# Substitutions in a minibinder against a cold shock domain-containing protein

The target was a cold shock domain-containing protein from Gammaproteobacteria.

Target sequence: MSERHLGTVKWFNERKGYGFIAQENGDDVFVHYREIRGEGFKTLTEGQRVEFSLTTRDKGPAAEDVAPAD

Starting binder: GKIEVEITRDKKTGTIYVIVEDEDNGFMVFQLSSKNKEEYPVYYIINDKLITKKISREELIKLIEKFIKEADEVKIIN

Structure prediction before any mutation:
Amino acid sequence: MSERHLGTVKWFNERKGYGFIAQENGDDVFVHYREIRGEGFKTLTEGQRVEFSLTTRDKGPAAEDVAPAD
Amino acid sequence: GKIEVEITRDKKTGTIYVIVEDEDNGFMVFQLSSKNKEEYPVYYIINDKLITKKISREELIKLIEKFIKEADEVKIIN
């Protein structure tokens, strides 16, 4: 089971399919639309609370398996 | 192909995002923090696939300068 992180969507460009998630303690995290959980048109909204898995230490921070957080 | 550069600044953190769109090759996103770091992330989106790399600050600045010079259009968004 991968560790889950909490964040808030800083911005997401729907046309290009990427954006950044702000963390409370840490660098902004890149998110690509293919990592957004669900079907159909995958998008995120500025200010949306999300949970995600963070990539490993040898790469820049990027989110995997991004889902809404309630 | 056509190269467009978009530059934005996060007002809260001072982080600068430089987004390079190459019509033929996809997108590159550079994240320039105000903090001195050993390595900075660069995100490439090529054929809808994410490739990430870490590069030095010197190399990052050189890449940004290169794309700004090559760009057909440069936009600064505040």

None of these binders was made or assayed, and all structures and effects on binding are predictions.

## Trial 1: T52A and K54F

Together, T52A and K54F were computed to be neutral, so the starting binder remained the best design so far. In the binder's fifth strand, Ala52 settled against target Gly60. Lys54 had hydrogen-bonded to the backbone of target Arg57 and leaned on Asp58 and Lys59, whereas Phe54 lay along Lys59, Gly60 and Pro61. The added nonpolar contact may have offset the lost bond.

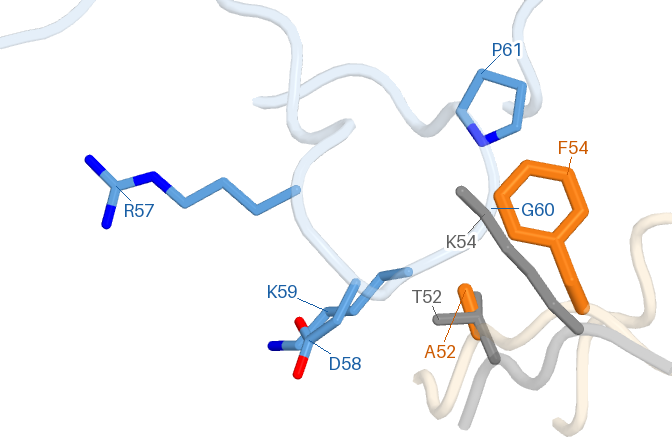
K54F and T52A beside target Arg57 to Pro61, with old side chains in gray, new ones in orange and target residues in blue. In every panel, a dashed line is a polar contact in that particular model; some don't hold up in repeat predictions, and the text doesn't count them.

## Trial 2: S34P and N36R

The loop substitutions S34P and N36R were computed to be favorable and were carried forward. Binder position 34 made no lasting target contact as either residue, but Arg36 formed a salt bridge with target Asp27 where asparagine had been idle. Binder Ser33 and Gln31 gained hydrogen bonds to Asp27 and the Asp28 backbone, respectively, while Ile19 eased away from target Tyr18. Charge pairing or a loop stiffened by proline could account for the gain.

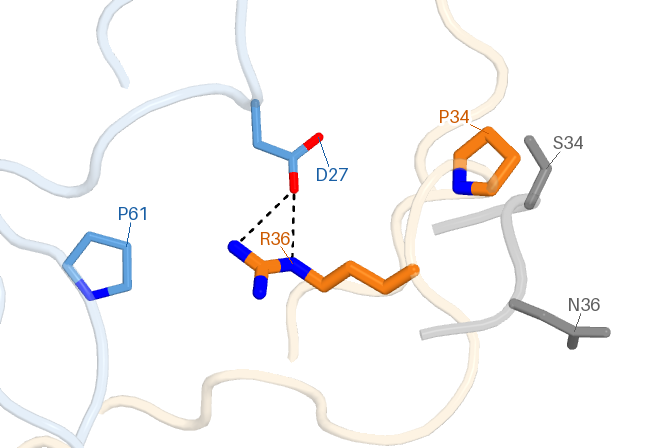
N36R and S34P with target Asp27 and Pro61, the old binder superimposed on the new pose.

## Trial 3: F27K and K54R

Combining F27K with K54R was computed to be unfavorable, and both were dropped. Phe27, in the binder's third strand, had rested against target Lys16 and Tyr18; lysine offered only a hydrogen bond to the Lys16 backbone. Arg54 bonded to the backbone of target Arg57 and Lys59. Losing the ring was a plausible cost, as was adding positive charge near a target lysine.

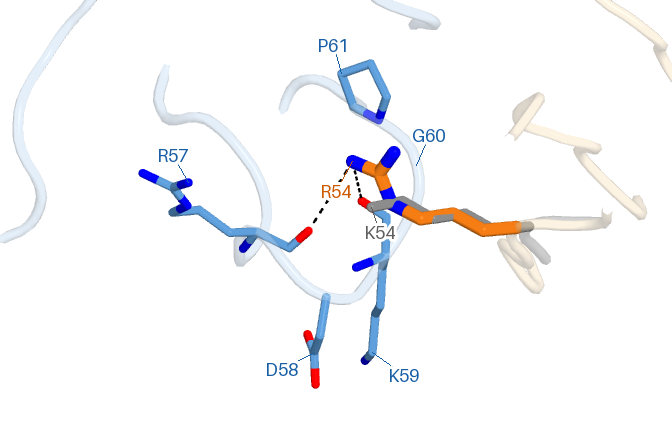
K54R beside target Arg57 to Pro61.

## Trial 4: F27Y

F27Y alone made no appreciable computed difference and was not kept. Tyrosine preserved the ring's contacts with target Lys16 and Tyr18, although binder Glu21 lost its salt bridge to Lys16. Either aromatic side chain appeared to serve.

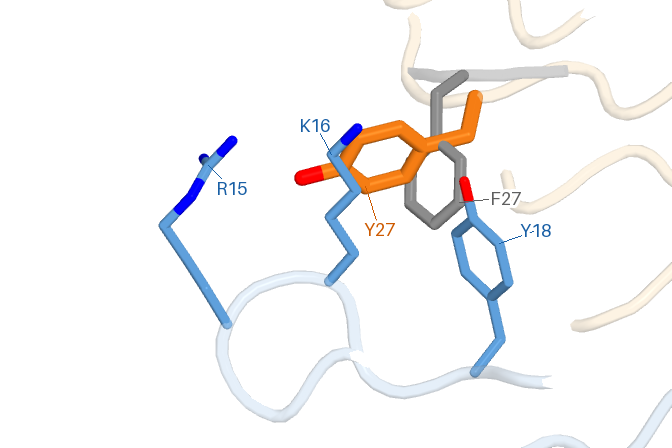
F27Y with target Arg15, Lys16 and Tyr18.

## Trial 5: Q31L and K53I

For Q31L with K53I, the computed effect was unfavorable, and the pair was discarded. Leu31, in the third strand, still touched target Phe20 but could not reproduce glutamine's hydrogen bond to the Asp28 backbone. Binder Ser33 and Arg36 released target Asp27, which paired with binder Lys37 instead. Position 53 had no stable target contact before or after, and neither substitution could be singled out.

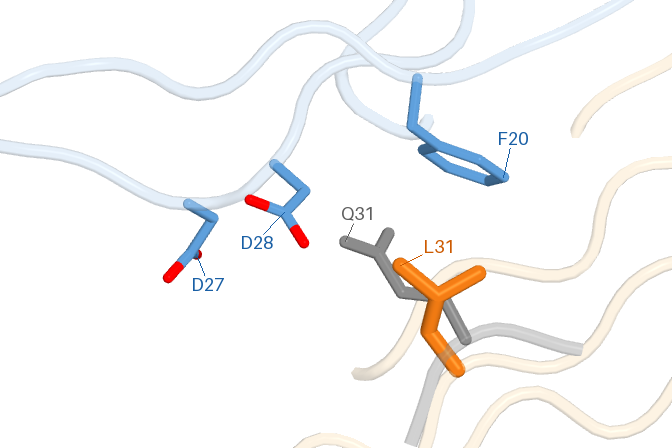
Q31L with target Phe20, Asp27 and Asp28.

## Trial 6: K54T

K54T was computed to be neutral, leaving the best design so far unchanged. The binder's lysine had lain against target Lys59 and Gly60, while the shorter threonine hydrogen-bonded to the Asp58 backbone. These seemed to be equivalent ways of meeting the target loop.

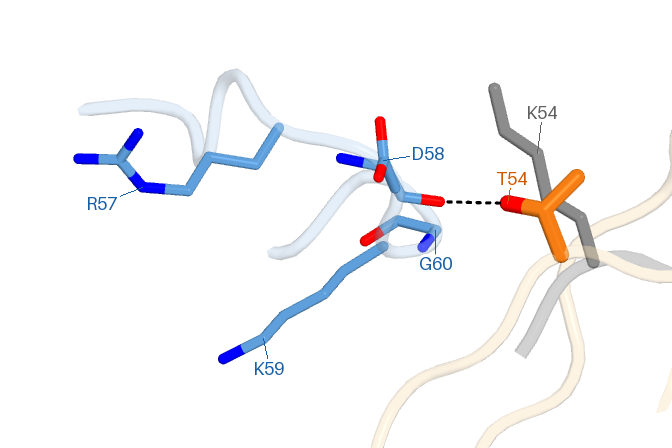
K54T beside target Arg57 to Gly60.

## Trial 7: I45Y and K53S

I45Y and K53S were jointly computed to be unfavorable and were set aside. Ile45, in the binder's fourth strand, had fitted against target Phe30 and His32. Tyrosine hydrogen-bonded to His32 but left Phe30, and Ser53 only grazed target Lys59 and Gly60. Binder Phe27 shifted from Lys16 toward Phe30 and His32, Ile19 regained Tyr18, and Asp48 lost hold of target Tyr33. The rearrangement suggested that the larger ring fitted poorly.

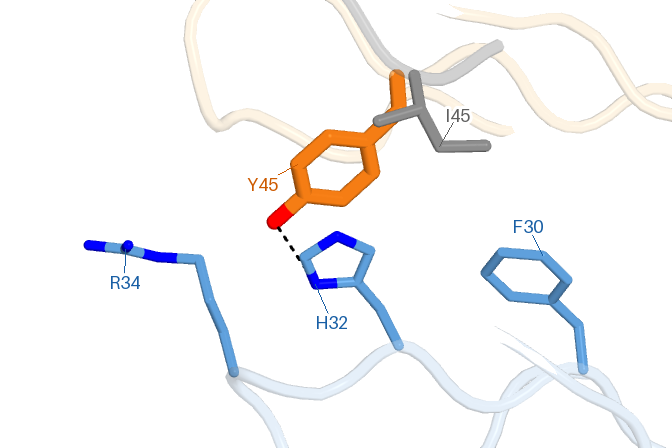
I45Y with target Phe30, His32 and Arg34.

## Trial 8: E6N and D10N

Replacing two acids in the first strand, E6N and D10N, was computed to be unfavorable, and neither was retained. Binder Glu6 had brushed target Lys16, a contact asparagine lacked. Asp10 had formed a salt bridge with target Lys10 while lying near the like-charged Asp28. Asn10 hydrogen-bonded to Asp28 but abandoned Lys10, and binder Arg36 lost Asp27. The lost charge pairs probably outweighed any relief of repulsion.

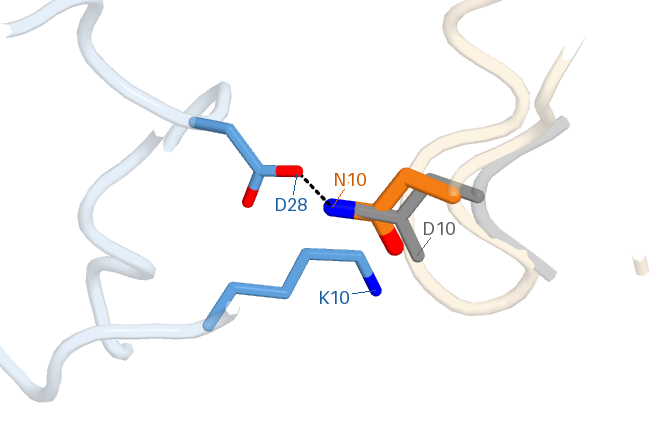
D10N with target Lys10 and Asp28, the old binder superimposed on the new pose.

## Trial 9: I51T

The computed effect of I51T was negligible, and isoleucine stayed. Neither side chain at this position in the binder's fifth strand engaged the target consistently, which likely explained the indifference.

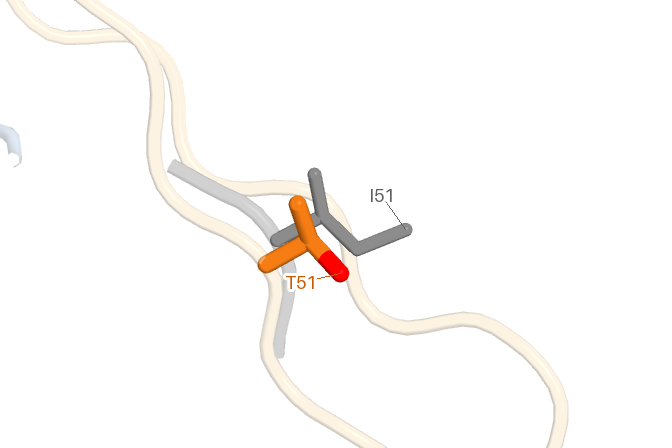
I51T, with no target residue near enough to be drawn.

## Trial 10: S33G and Y43F

The pairing of S33G and Y43F was computed to be unfavorable and went no further. Glycine removed the binder loop's hydrogen bond to target Asp27. In the fourth strand, Phe43 still met target Phe20 and Phe30 but lost tyrosine's contact with Pro61, including the hydroxyl's bond to its backbone. Binder Gln31 and Arg36 also lost their polar links, while Tyr17 and Lys37 gained links to target Lys10 and Asp27, respectively. Either missing hydroxyl could have mattered.

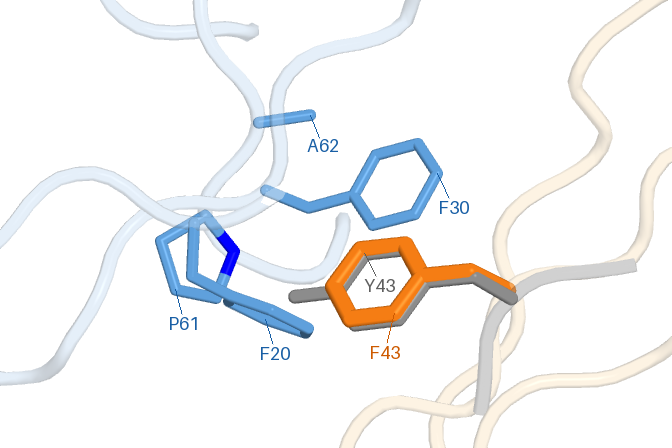
Y43F with target Phe20, Phe30, Pro61 and Ala62.

## Trial 11: Y17A and S33N

Y17A with S33N was also computed to be unfavorable and was not adopted. Tyr17, in the binder's second strand, had lain against target Phe20 and hydrogen-bonded to Asp28; alanine reached neither. Asn33 merely skimmed target Asp27, to which serine had bonded. Binder Phe27 lost Lys16, and Gln31 lost its bond to Asp28. Removing the large ring seemed the likelier cause, though it was not tested alone.

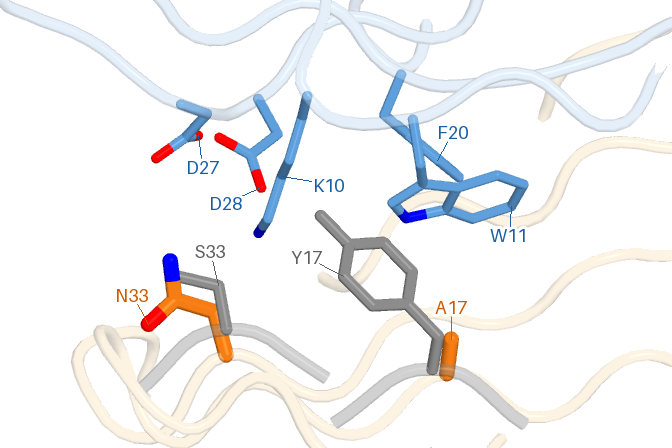
Y17A and S33N with target Lys10, Trp11, Phe20, Asp27 and Asp28.

## Trial 12: T52D

T52D was computed to be neutral, so threonine remained. Binder Thr52 had lightly touched target Lys59 and Gly60. Aspartate sat more firmly against Lys59 but formed no salt bridge, perhaps explaining why the complementary charge brought no benefit.

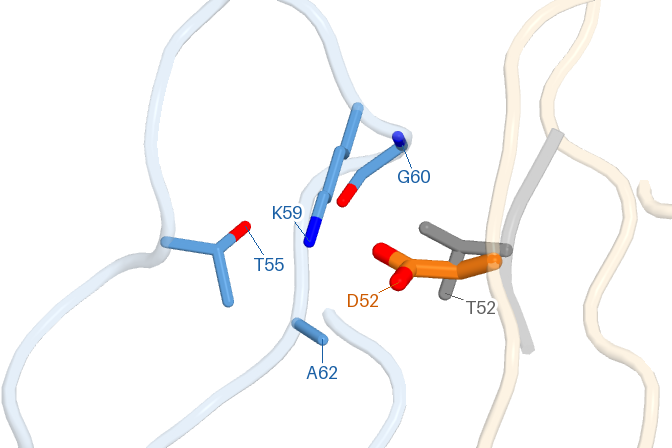
T52D with target Thr55, Lys59, Gly60 and Ala62.

## Trial 13: K54N

With K54N, predicted binding was essentially unchanged, and lysine was retained. Asparagine kept only a trace of the contact with target Lys59 and Gly60, implying that binder position 54 contributed little.

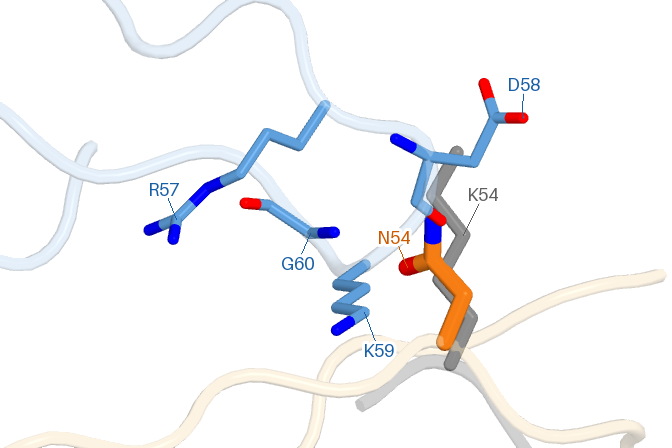
K54N beside target Arg57 to Gly60.

## Trial 14: I19D

I19D was computed to be favorable and joined the best design so far. Ile19, in the binder's second strand, had made only glancing contact with target Lys16 and Tyr18. Aspartate formed a salt bridge with the lysine and a hydrogen bond with the tyrosine. A carboxylate apparently suited these polar side-chain tips better than a loosely fitted hydrocarbon did.

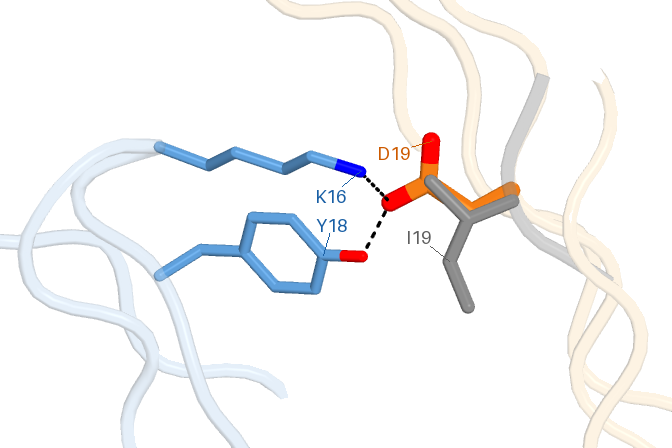
I19D with target Lys16 and Tyr18.

## Trial 15: F27S and K75R

Made together, F27S and K75R were computed to be unfavorable and were left behind. Serine lost the binder ring's contacts with target Lys16 and Tyr18. In the sixth strand, Arg75 brought positive charge near target Arg15, where lysine had made no lasting contact. Binder Asp48 drew closer to target Arg34. The result again pointed to a need for a ring at position 27, although repulsion may have contributed.

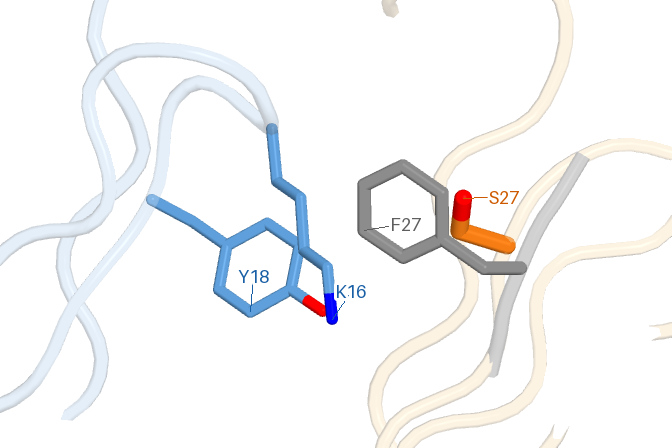
F27S with target Lys16 and Tyr18.

## Trial 16: T8I and I64A

T8I and I64A were computed to be strongly favorable, and both were carried forward. In the binder's first strand, Thr8 had not engaged the target, whereas Ile8 nestled against target Trp11. Binder Val29 also reached Trp11, Asp19 closed in on Tyr18, and Tyr17 hydrogen-bonded to Lys10. Binder Ser33 and Arg36 let go of Asp27, and Lys54 left Lys59. Covering the tryptophan's broad nonpolar face was the most evident explanation. Helix position 64 had no stable target contact as either residue, but an indirect effect remained possible.

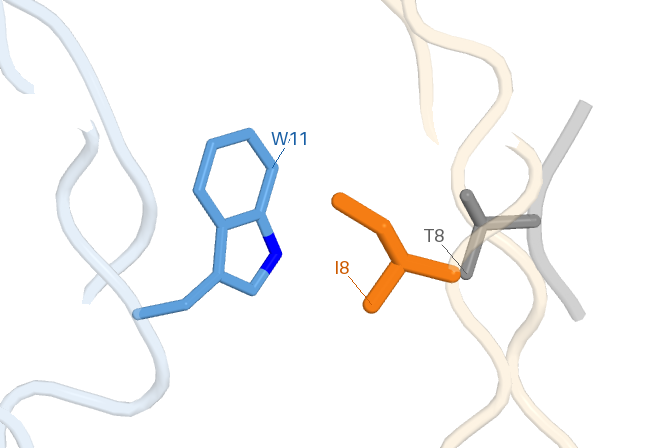
T8I with target Trp11.

## Trial 17: Q31S

Q31S was computed to be neutral and was not kept. Glutamine had touched target Asp28 and hydrogen-bonded to its backbone; serine contacted Phe20 instead, and binder Tyr17 lost its bond to Lys10. Glutamine's hydrogen bond therefore seemed dispensable in this design.

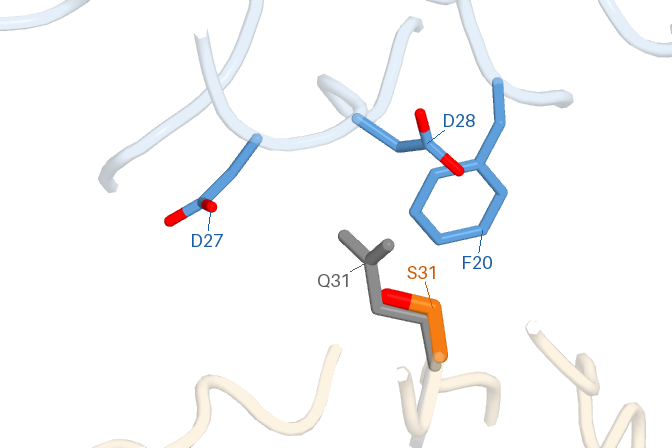
Q31S with target Phe20, Asp27 and Asp28.

## What the target wants from a binder

The best design overall carried T8I, I19D, S34P, N36R and I64A. Its interface was modelled with confidence, and its predicted binding was far better than that of the starting binder.

Final binder: GKIEVEIIRDKKTGTIYVDVEDEDNGFMVFQLSPKRKEEYPVYYIINDKLITKKISREELIKLAEKFIKEADEVKIIN

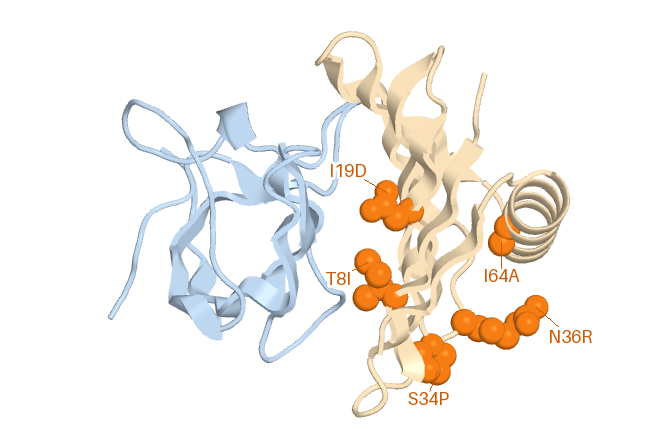
The final complex, with the target in pale blue, the binder in pale orange and side chains that differ from the start as orange spheres.

The predictions favored covering the target's aromatic strand residues, Trp11, Tyr18, Phe20, Phe30 and His32, with nonpolar surface. On the binder, this meant aliphatic side chains at Ile8, Val29, Ile45 and Leu50, and phenylalanine or tyrosine at position 27. Binder Tyr17 and Tyr43 combined ring contact with hydrogen bonding, the former to target Lys10 and Asp28, the latter to the Pro61 backbone.

Around that patch, the predictions favored acids facing the target's basic residues: binder Asp10 with Lys10, Glu6 and Asp19 with Lys16, Glu21 with Arg15, and Asp48 with Arg34. Target Asp27 ended up paired with binder Lys37, so the particular bridge from Arg36 appeared inessential. Binder positions 51, 52 and 54 were largely tolerant.

The changes to avoid, all inferred from paired substitutions, were removing the rings at binder positions 17 and 27, deleting the Tyr43 hydroxyl, enlarging Ile45 to tyrosine, neutralizing Glu6 and Asp10, and placing positive charge near target Arg15 or Lys16.